Researcher: The target is transcription elongation factor GreA from Chloroflexota.

Target sequence: MSDRPAYLTREGRAKLEAELEELSTKGRKDIAERINAAKELGDISESGEYEDAKNQQAHLEGRIREIKSILSRAQIIDEDTNGQNGNEVRIGSKVTVRIDGENEEETWTIVGSAEAKPREGKISNESPLGSALLGKRPRQKVTVQTPDGVMKMTIVKIQ

Starting minibinder: SKEELLEEILEELKEIYDKIREEYEKKFRKRGVSEEDIERFKRRLAFAILLAMEEARAIVRKAQ

Modelled complex:
């Protein structure tokens, strides 16, 4: 079920590896120190500081496991080395679109699901928006399913 | 289950879109707003909800 490859750029993999290293070393040490300090403040069962530290520990270990899982399934995708990729939208492409009827442009980077952060402009290749953009070329019209039906947009450029 | 939670969130987001779209279409027309501006509002709203749905998918996918 979770055996699918996690598609990463070289940069994306390097960032995850750096985060894993920091969490596994400095992160664990800092939270262990915080837990120990909270124990010395008194009644552990009623200490808000101890409970906060334990909650942080759980989040830390969960993130570590998640990163390890992603890296164990990673398949590296190459970014376009020409600077701007003008031919076709791929995973790793930074795509500028214009919704038909609008003057404003929107820019999205297509990434694998593990790297998706829509509020940072990184959309999954498996999402309605990302999948509709994959394989498309500049000036090509694209349709996307939305809550109100089909929305049309045009690819302005690919970087 | 994670899939049931996601379906509930997506359905609620669709209902929110429908409610806001319908209410504000009426308000805009009552005030004489052009059909072009009303259609632009609807497109921007639909796109915003689509992005919220993508955020919901990402959140649920990470849940245990």
């Amino acid at each position: 079920m979770s055996d699918r490859p996690a598609y990463l750029t070289r940069e994306g993999r390097a960032k995850l590896e750096a985060e894993l290293e920091e969490l596994s070393t400095k992160g664990r040490k800092d939270i262990a120190e915080r837990i120990n300090a909270a124990k010395e403040l008194g009644d552990i069962s009623e200490s808000g500081e101890y409970e906060d530290a334990k909650n942080q520990q759980a989040h830390l270990e969960g993130r570590i496991r998640e990163i390890k899982s992603i890296l164990s399934r990673a398949q590296i995708i190459d970014e376009d080395t020409n600077g701007q990729n003008g031919n076709e939208v791929r995973i790793g492409s930074k795509v500028t679109v214009r919704i038909d009827g609008e003057n404003e442009e929107e820019t999205w980077t297509i990434v694998g699901s593990a790297e998706a952060k829509p509020r940072e402009g990184k959309i999954s290749n498996e999402s309605p928006l990302g999948s509709a953009l994959l394989g498309k070329r500049p000036r090509q019209k694209v349709t996307v399913q939305t809550p109100d039906g089909v929305m049309k947009m045009t690819i302005v450029k690919i970087q | 289950s994670k899939e049931e939670l996601l379906e509930e969130i997506l359905e609620e987001l669709k209902e929110i879109y429908d409610k806001i779209r319908e209410e504000y279409e009426k308000k805009f027309r009552k005030r004489g707003v052009s059909e072009e501006d009303i259609e632009r509002f609807k497109r921007r709203l639909a796109f915003a909800i689509l992005l919220a749905m993508e955020e919901a998918r990402a959140i649920v996918r990470k849940a245990q």

Modeller: All structures and binding effects discussed here are computed predictions, with nothing measured in a laboratory.

Researcher: What do p.Ala46Gln and p.Lys62Ala, in the binder's second helix, do?

Modeller: The mutant scores level with the parent sequence, which stays. Neither can be placed reliably on the target, so there are no contacts to compare.

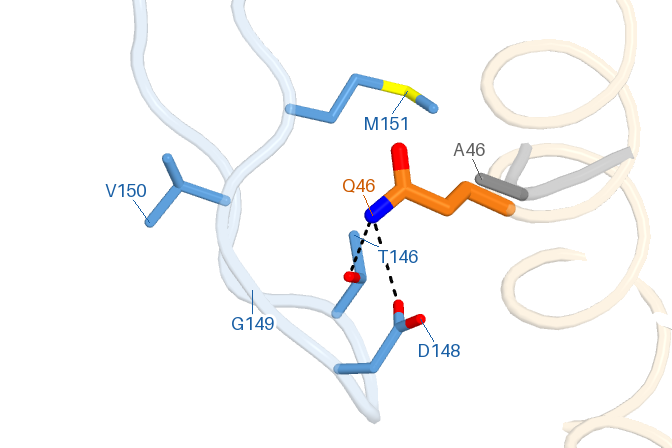
Binder edit p.Ala46Gln, with the old side chain gray, the new one orange, and target residues including Thr146, Asp148 and Met151 blue. Each close-up shows one of several predicted models, with close polar atoms joined by dashes; some don't hold up in repeat predictions, and the text doesn't count them.

Researcher: And p.Tyr17Arg, in the first helix?

Modeller: It is a predicted loss, so Tyr17 stays. An aromatic ring gives way to a flexible positive side chain, but with both placements uncertain, contacts cannot explain the result.

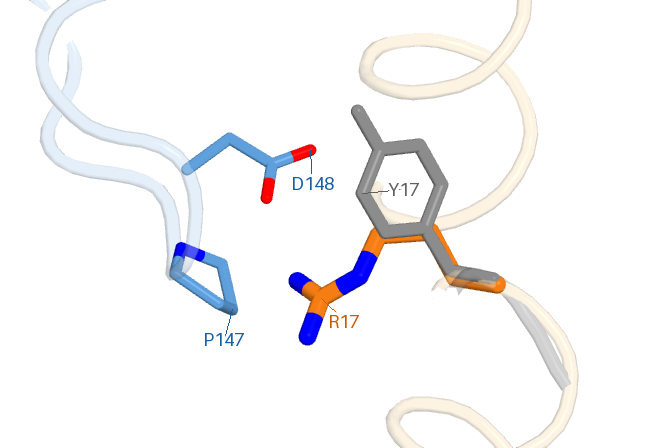
Edit p.Tyr17Arg with target Pro147 and Asp148, the old binder overlaid on the new pose.

Researcher: What about p.Arg43Phe, p.Leu51Met and p.Glu54Ser along the second helix?

Modeller: This mutant scores below the parent sequence and is dropped. It removes two charges, and no dependable binding arrangement emerges to show which edit matters.

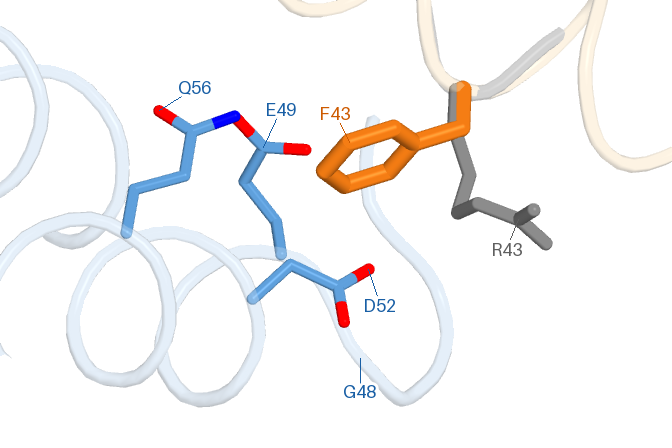
Edit p.Arg43Phe with target Glu49, Asp52 and Gln56, the old binder overlaid on the new pose.

Researcher: Suppose that helix takes p.Arg43Val, p.Arg57Val and p.Arg61Lys.

Modeller: The prediction is essentially unchanged, and the parent sequence stands. Trading arginines for two small hydrophobic residues and a lysine leaves the docking unresolved.

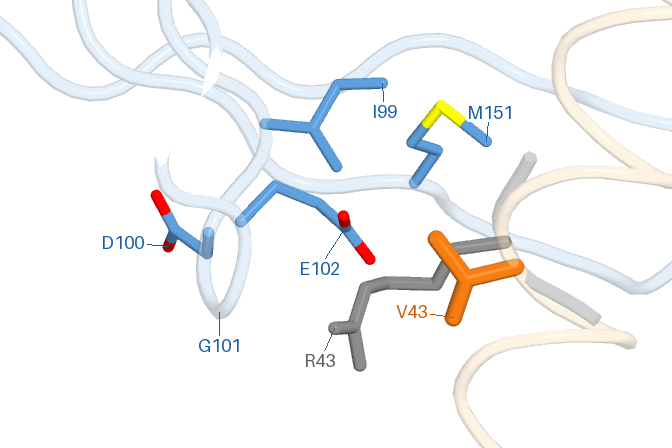
Edit p.Arg43Val with target Ile99, Gly101 and Glu102.

Researcher: How about p.Arg21Tyr in the first helix, with p.Lys42Gln and p.Arg44Met in the second?

Modeller: It is roughly a tie by the score, so none is kept. With three fewer positive charges, the binder still has no clear site.

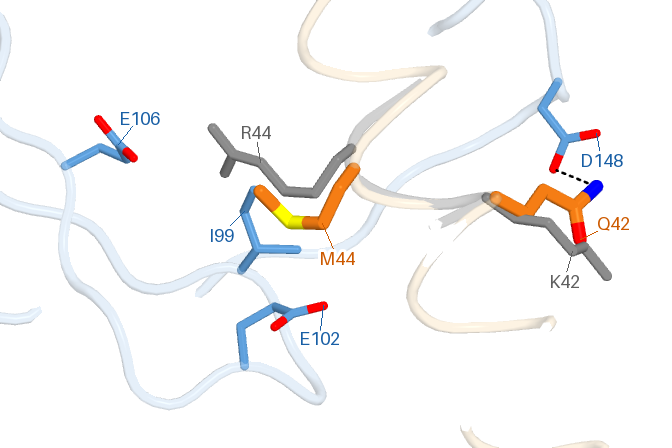
Edits p.Arg44Met and p.Lys42Gln with target Ile99, Glu102, Glu106 and Asp148.

Researcher: And p.Lys14Phe and p.Tyr17Glu in the first helix, plus p.Glu55Asn and p.Arg61Met in the second?

Modeller: The mutant is inferior by the score and is discarded. Both mutants that replace Tyr17 fare worse, which may mean its ring is useful, but there are no trustworthy contacts to check.

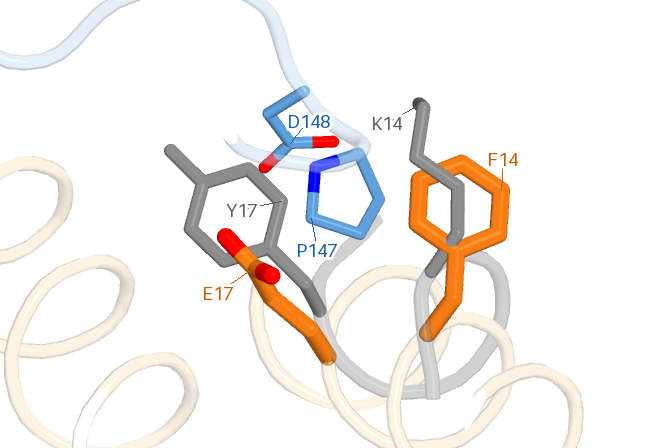
Edits p.Tyr17Glu and p.Lys14Phe with target Pro147 and Asp148.

Researcher: What does p.Phe47Leu do alone, midway along the second helix?

Modeller: It is predicted to stabilize the complex and enters the parent sequence. The binder now has a definite position, with Leu47 against Glu106 and Trp108 on a target strand. Leucine may fit there more readily than phenylalanine, though the old side chain offers no reliable contacts for comparison.

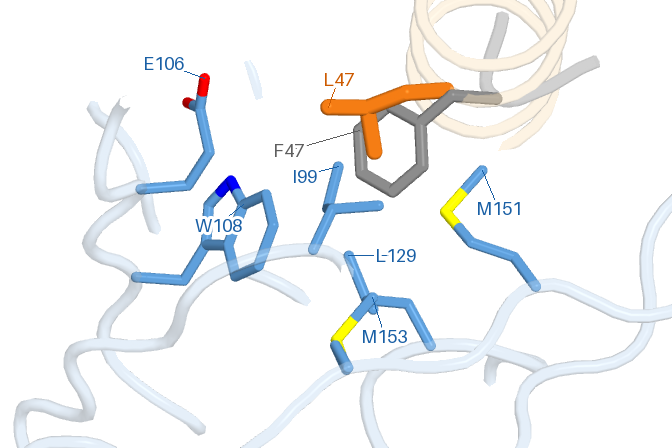
Edit p.Phe47Leu with target Ile99, Glu106, Trp108 and Leu129.

Researcher: In that same stretch, what about p.Leu47Trp, p.Ile49Val and p.Leu50Phe?

Modeller: The modelled interface improves, and all three carry forward. Binder Trp47 lies against target Ile99, Glu106, Leu129, Met151 and Met153, and hydrogen-bonds to Glu106. Its indole offers both a broad nonpolar face and an NH donor, which phenylalanine and leucine lack.

Where binder Leu50 meets only target Thr146, Phe50 also reaches Pro128, Leu129, Val144 and Gln145. Position 49 keeps its contact with target Pro147, and binder Leu51 now covers target Trp108, although Arg40 loses its salt bridge to target Glu102. Fuller coverage of a hydrophobic patch probably explains the gain, but no edit is isolated.

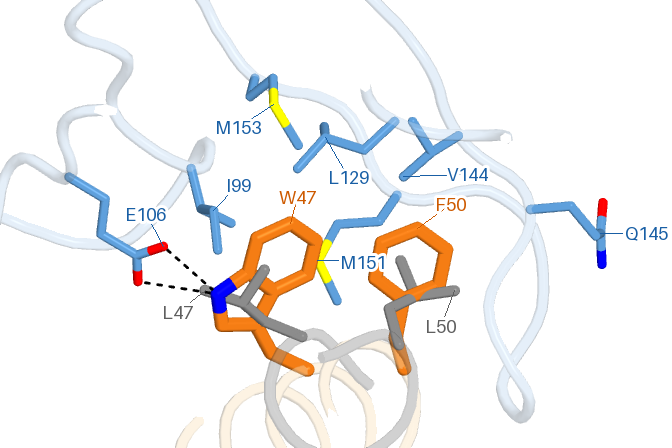
Edits p.Leu47Trp and p.Leu50Phe with target Ile99, Glu106, Leu129, Val144 and Met151.

Researcher: Farther along the helix, what comes of p.Met53Tyr and p.Arg57Tyr?

Modeller: A predicted gain, and both are kept. Position 53 moves from target Pro147 to Pro128. Binder Arg57 touches Pro128, whereas Tyr57 spans target Glu126, Ser127 and Pro128 and hydrogen-bonds to the Glu126 backbone. Aromatic rings often stack well on proline, which may help here. Binder Arg40 also regains its salt bridge.

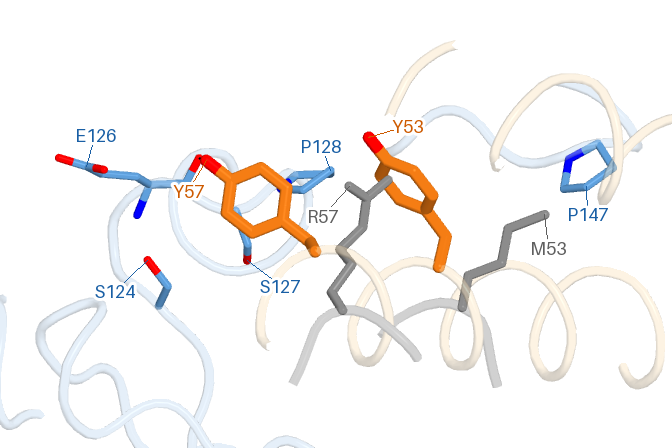
Edits p.Arg57Tyr and p.Met53Tyr with target Glu126, Ser127, Pro128 and Pro147.

Researcher: What about p.Lys42Glu, p.Arg44Glu, p.Glu55Gln and p.Lys62Leu, all in the second helix?

Modeller: The modelled interface deteriorates, so the parent sequence stays. Binder Lys42 and Arg44 graze acidic target residues, Asp148 for the former and Glu102 and Glu106 for the latter. The glutamates hold no lasting contact, plausibly through repulsion. Binder Leu62 meets target Ile70 and Ala114, while the hydrogen bond to the target's Ala116 backbone passes from position 62 to Gln55. The binder shifts, losing its Arg40 salt bridge and Arg43 hydrogen bond.

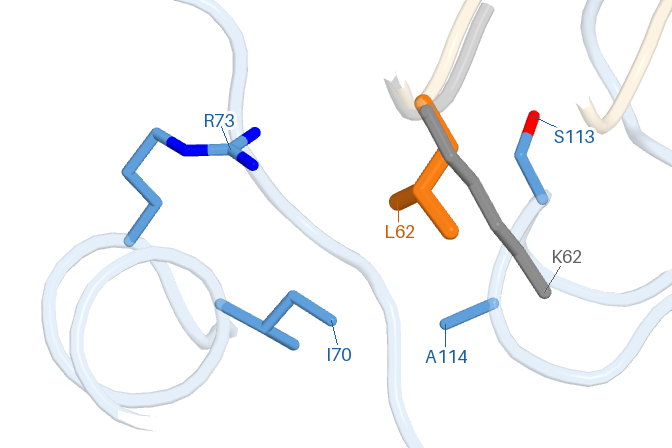
Edit p.Lys62Leu with target Ile70 and Ala114, the old binder overlaid on the new pose.

Researcher: And p.Glu54Ser by itself?

Modeller: It is predicted to destabilize the complex severely and is rejected. Binder Glu54 rests against target Pro118 and Leu129, hydrogen-bonding to Ser127 and the Leu129 backbone. With serine, the binder's placement becomes uncertain. Serine is probably too short to reach those partners, which suggests that glutamate is a polar anchor.

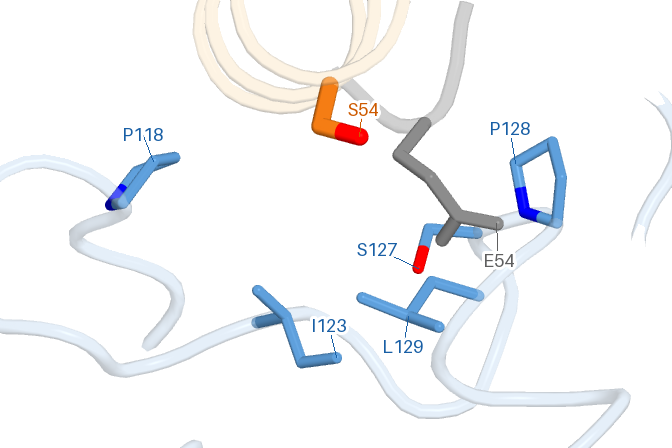
Edit p.Glu54Ser with target Pro118, Ser127 and Leu129.

Researcher: How does p.Phe28Leu in the first helix fare with p.Asp37Glu and p.Arg61Met in the second?

Modeller: The mutant scores above the parent sequence and replaces it. Positions 28 and 37 have no persistent target contact before or after. Unlike Arg61, binder Met61 brushes target Arg4 and Glu126, and binder Glu55 gains contact with target Arg119. These small changes do not clearly explain the result.

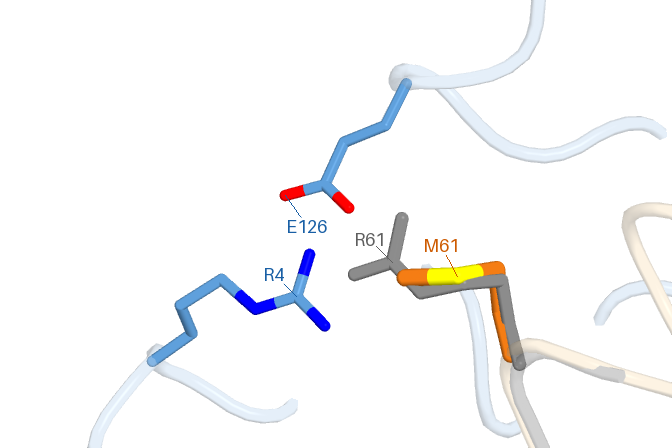
Edit p.Arg61Met with target Arg4 and Glu126.

Researcher: What do p.Leu51Phe and p.Met61Leu do in the second helix?

Modeller: They bring a large predicted loss and are dropped. Binder Phe51 keeps leucine's contact with target Trp108 and adds Pro118 and Ile123, while Leu61 only skims the surface. However, binder Trp47 loses its hydrogen bond to target Glu106, and Arg43 its salt bridge to target Glu102. The larger ring may nudge the helix away from those partners, so added contact need not mean a better fit.

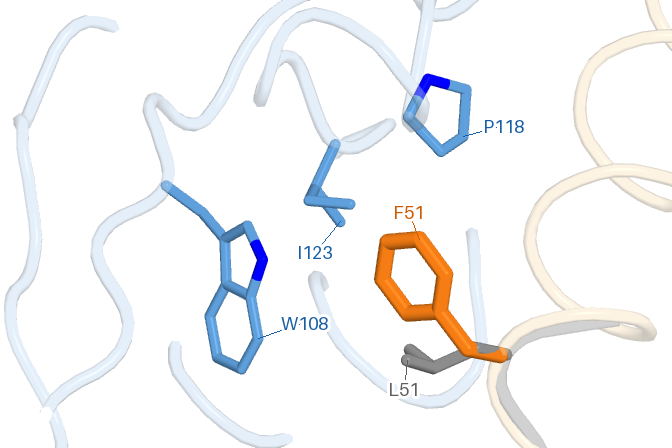
Edit p.Leu51Phe with target Trp108, Pro118 and Ile123.

Researcher: And p.Trp47Leu, p.Glu54Trp and p.Met61Asp along that helix?

Modeller: This mutant is far inferior by the score and is set aside. It has no reliable docking. Likely causes are removing the indole from the hydrophobic patch and losing Glu54's hydrogen bonds, but the three edits cannot be separated.

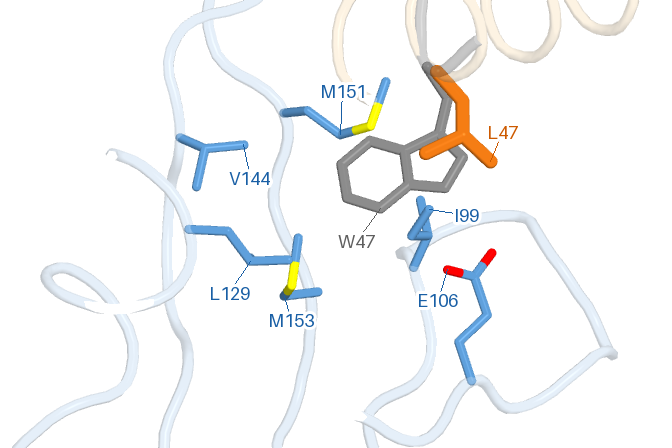
Edit p.Trp47Leu with target Ile99, Glu106, Leu129 and Met153, the mutant overlaid on the earlier pose.

Researcher: What about p.Leu10Gln in the first helix, p.Ile38Val in the second, and p.Val33Ala and p.Ala63Leu in loops?

Modeller: The mutant is superior by the score and becomes the parent sequence. None of these positions steadily touches the target in either form. Elsewhere, binder Arg44 gains a salt bridge to target Glu106 and Arg43 settles against target Glu102, while Lys62 loses its packing against target Ala116. Any benefit appears indirect.

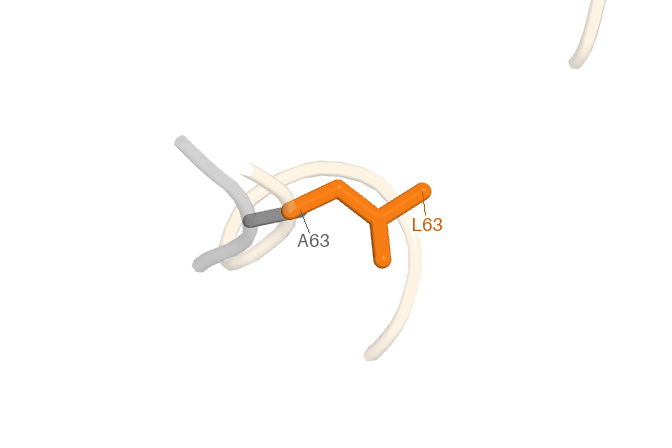
Edit p.Ala63Leu, with no target residue near enough to draw.

Researcher: Suppose the second helix takes p.Arg43Tyr, p.Leu51Trp and p.Tyr53Glu.

Modeller: The modelled interface deteriorates sharply, and nothing is kept. In the parent sequence, Arg43 bonds to target Glu102 and the Gly101 backbone, Leu51 meets target Trp108, and Tyr53 meets target Pro128. The mutant has no settled position. A lost charge pair, crowding at 51 and a missing ring at 53 could each contribute.

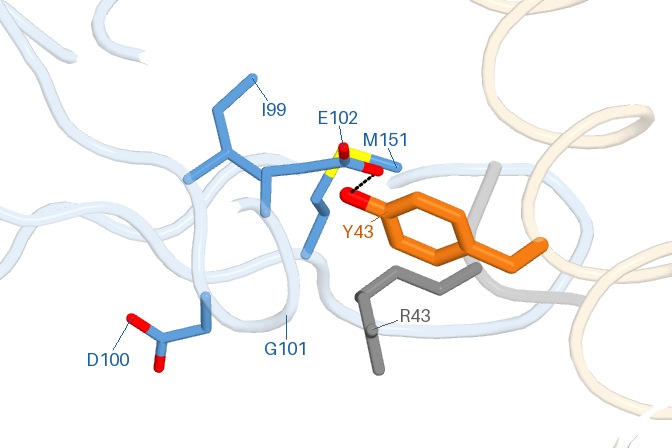
Edit p.Arg43Tyr with target Ile99, Gly101 and Glu102.

Researcher: And p.Asp18Leu in the first helix, with p.Arg40Trp and p.Tyr57Lys in the second?

Modeller: It scores far below the parent sequence, which stays. Binder Asp18 only grazes target Pro147, so the mutant's uncertain placement more likely reflects losing Arg40's salt bridge to target Glu102, or Tyr57's hold on target Glu126 through Pro128.

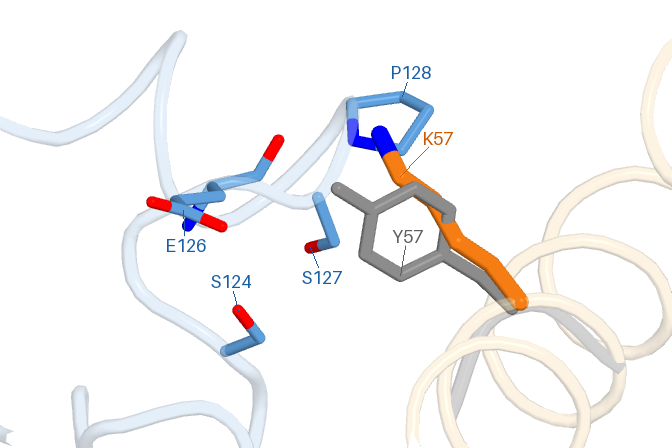
Edit p.Tyr57Lys with target Glu126, Ser127 and Pro128, the mutant overlaid on the earlier pose.

Researcher: What comes of p.Arg44Tyr, p.Glu54Lys, p.Glu55Asp and p.Lys62Gln in the second helix?

Modeller: A steep predicted loss, so they are discarded. The parent sequence pairs Arg44 with target Glu102 and Glu106, Glu55 with target Arg119, and Lys62 with the target's Ala116 backbone. The mutant cannot be placed with confidence. Reversing the charge at 54 is a plausible cause, since lysine's side chain cannot accept hydrogen bonds as glutamate's does.

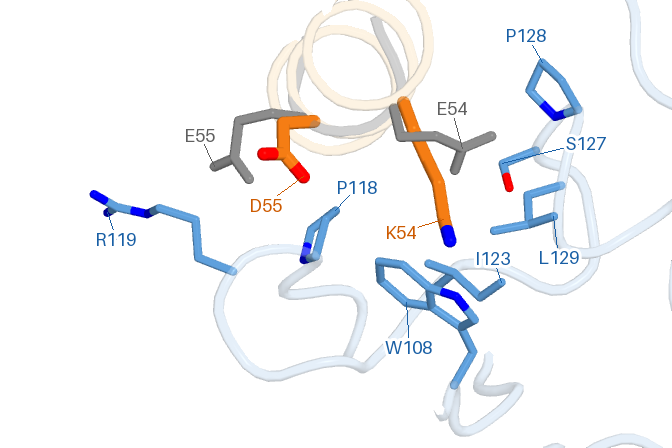
Edits p.Glu54Lys and p.Glu55Asp with target Arg119, Ser127 and Leu129, the mutant overlaid on the earlier pose.

Researcher: How about p.Ala46Pro, p.Glu55Asp and p.Tyr57Met in the same helix?

Modeller: Together they are predicted to destabilize the complex greatly, and none carries forward. The docking is again unresolved. Binder Ala46 lightly touches the target loop around Pro147, and proline could distort the binder's helix there. Asp55 has less reach toward target Arg119, and Met57 lacks tyrosine's ring and hydroxyl. Any of these may matter.

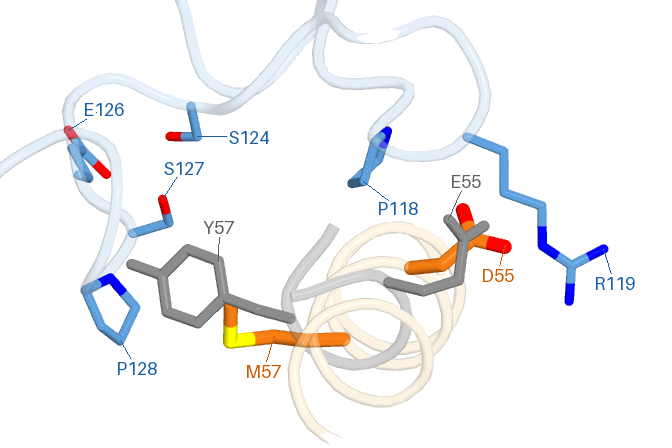
Edits p.Tyr57Met and p.Glu55Asp with target Arg119, Glu126 and Pro128.

Researcher: Which design is best overall?

Modeller: The parent sequence that takes in p.Leu10Gln and its companion edits. It scores far above the start, with a confidently predicted interface.

Final sequence: SKEELLEEIQEELKEIYDKIREEYEKKLRKRGASEEEVERFKRRLAWAVFLAYEEAYAIVMKLQ

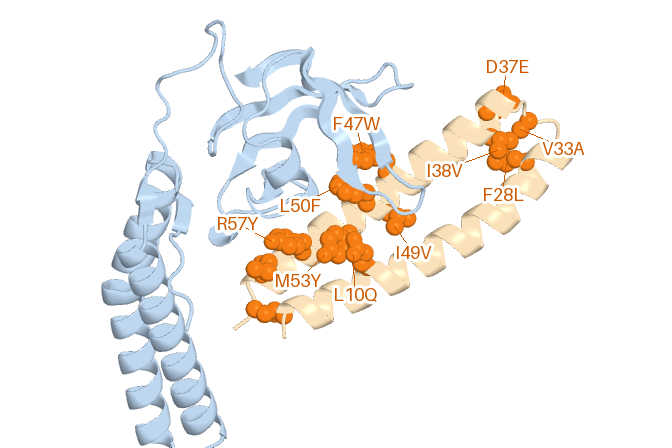
The final complex, with the target pale blue, the binder pale orange, and side chains that differ from the start as orange spheres.

Researcher: What does this target want from a binder?

Modeller: The predictions favor a helix with a hydrophobic center: Trp47 and Phe50 over the target patch around Leu129, Val49 beside target Pro147, and a modestly sized Leu51 on target Trp108. They favor tyrosines at 53 and 57 around target Pro128, and glutamate at 54 bonding to target Ser127 and the Leu129 backbone. Within that helix, only 47 and 54 have single-edit evidence.

At the edges, they favor arginines at 40, 43 and 44 facing the target's acidic Glu102 and Glu106 patch, and hydrogen-bond donors: Lys14 and Tyr17 for target Pro147 and Asp148, and Lys62 for target Ala116. They argue against replacing Glu54 and, less certainly because those edits come in groups, against aromatic bulk at 51, acids at 42 and 44, proline at 46, or losing the ring at 57.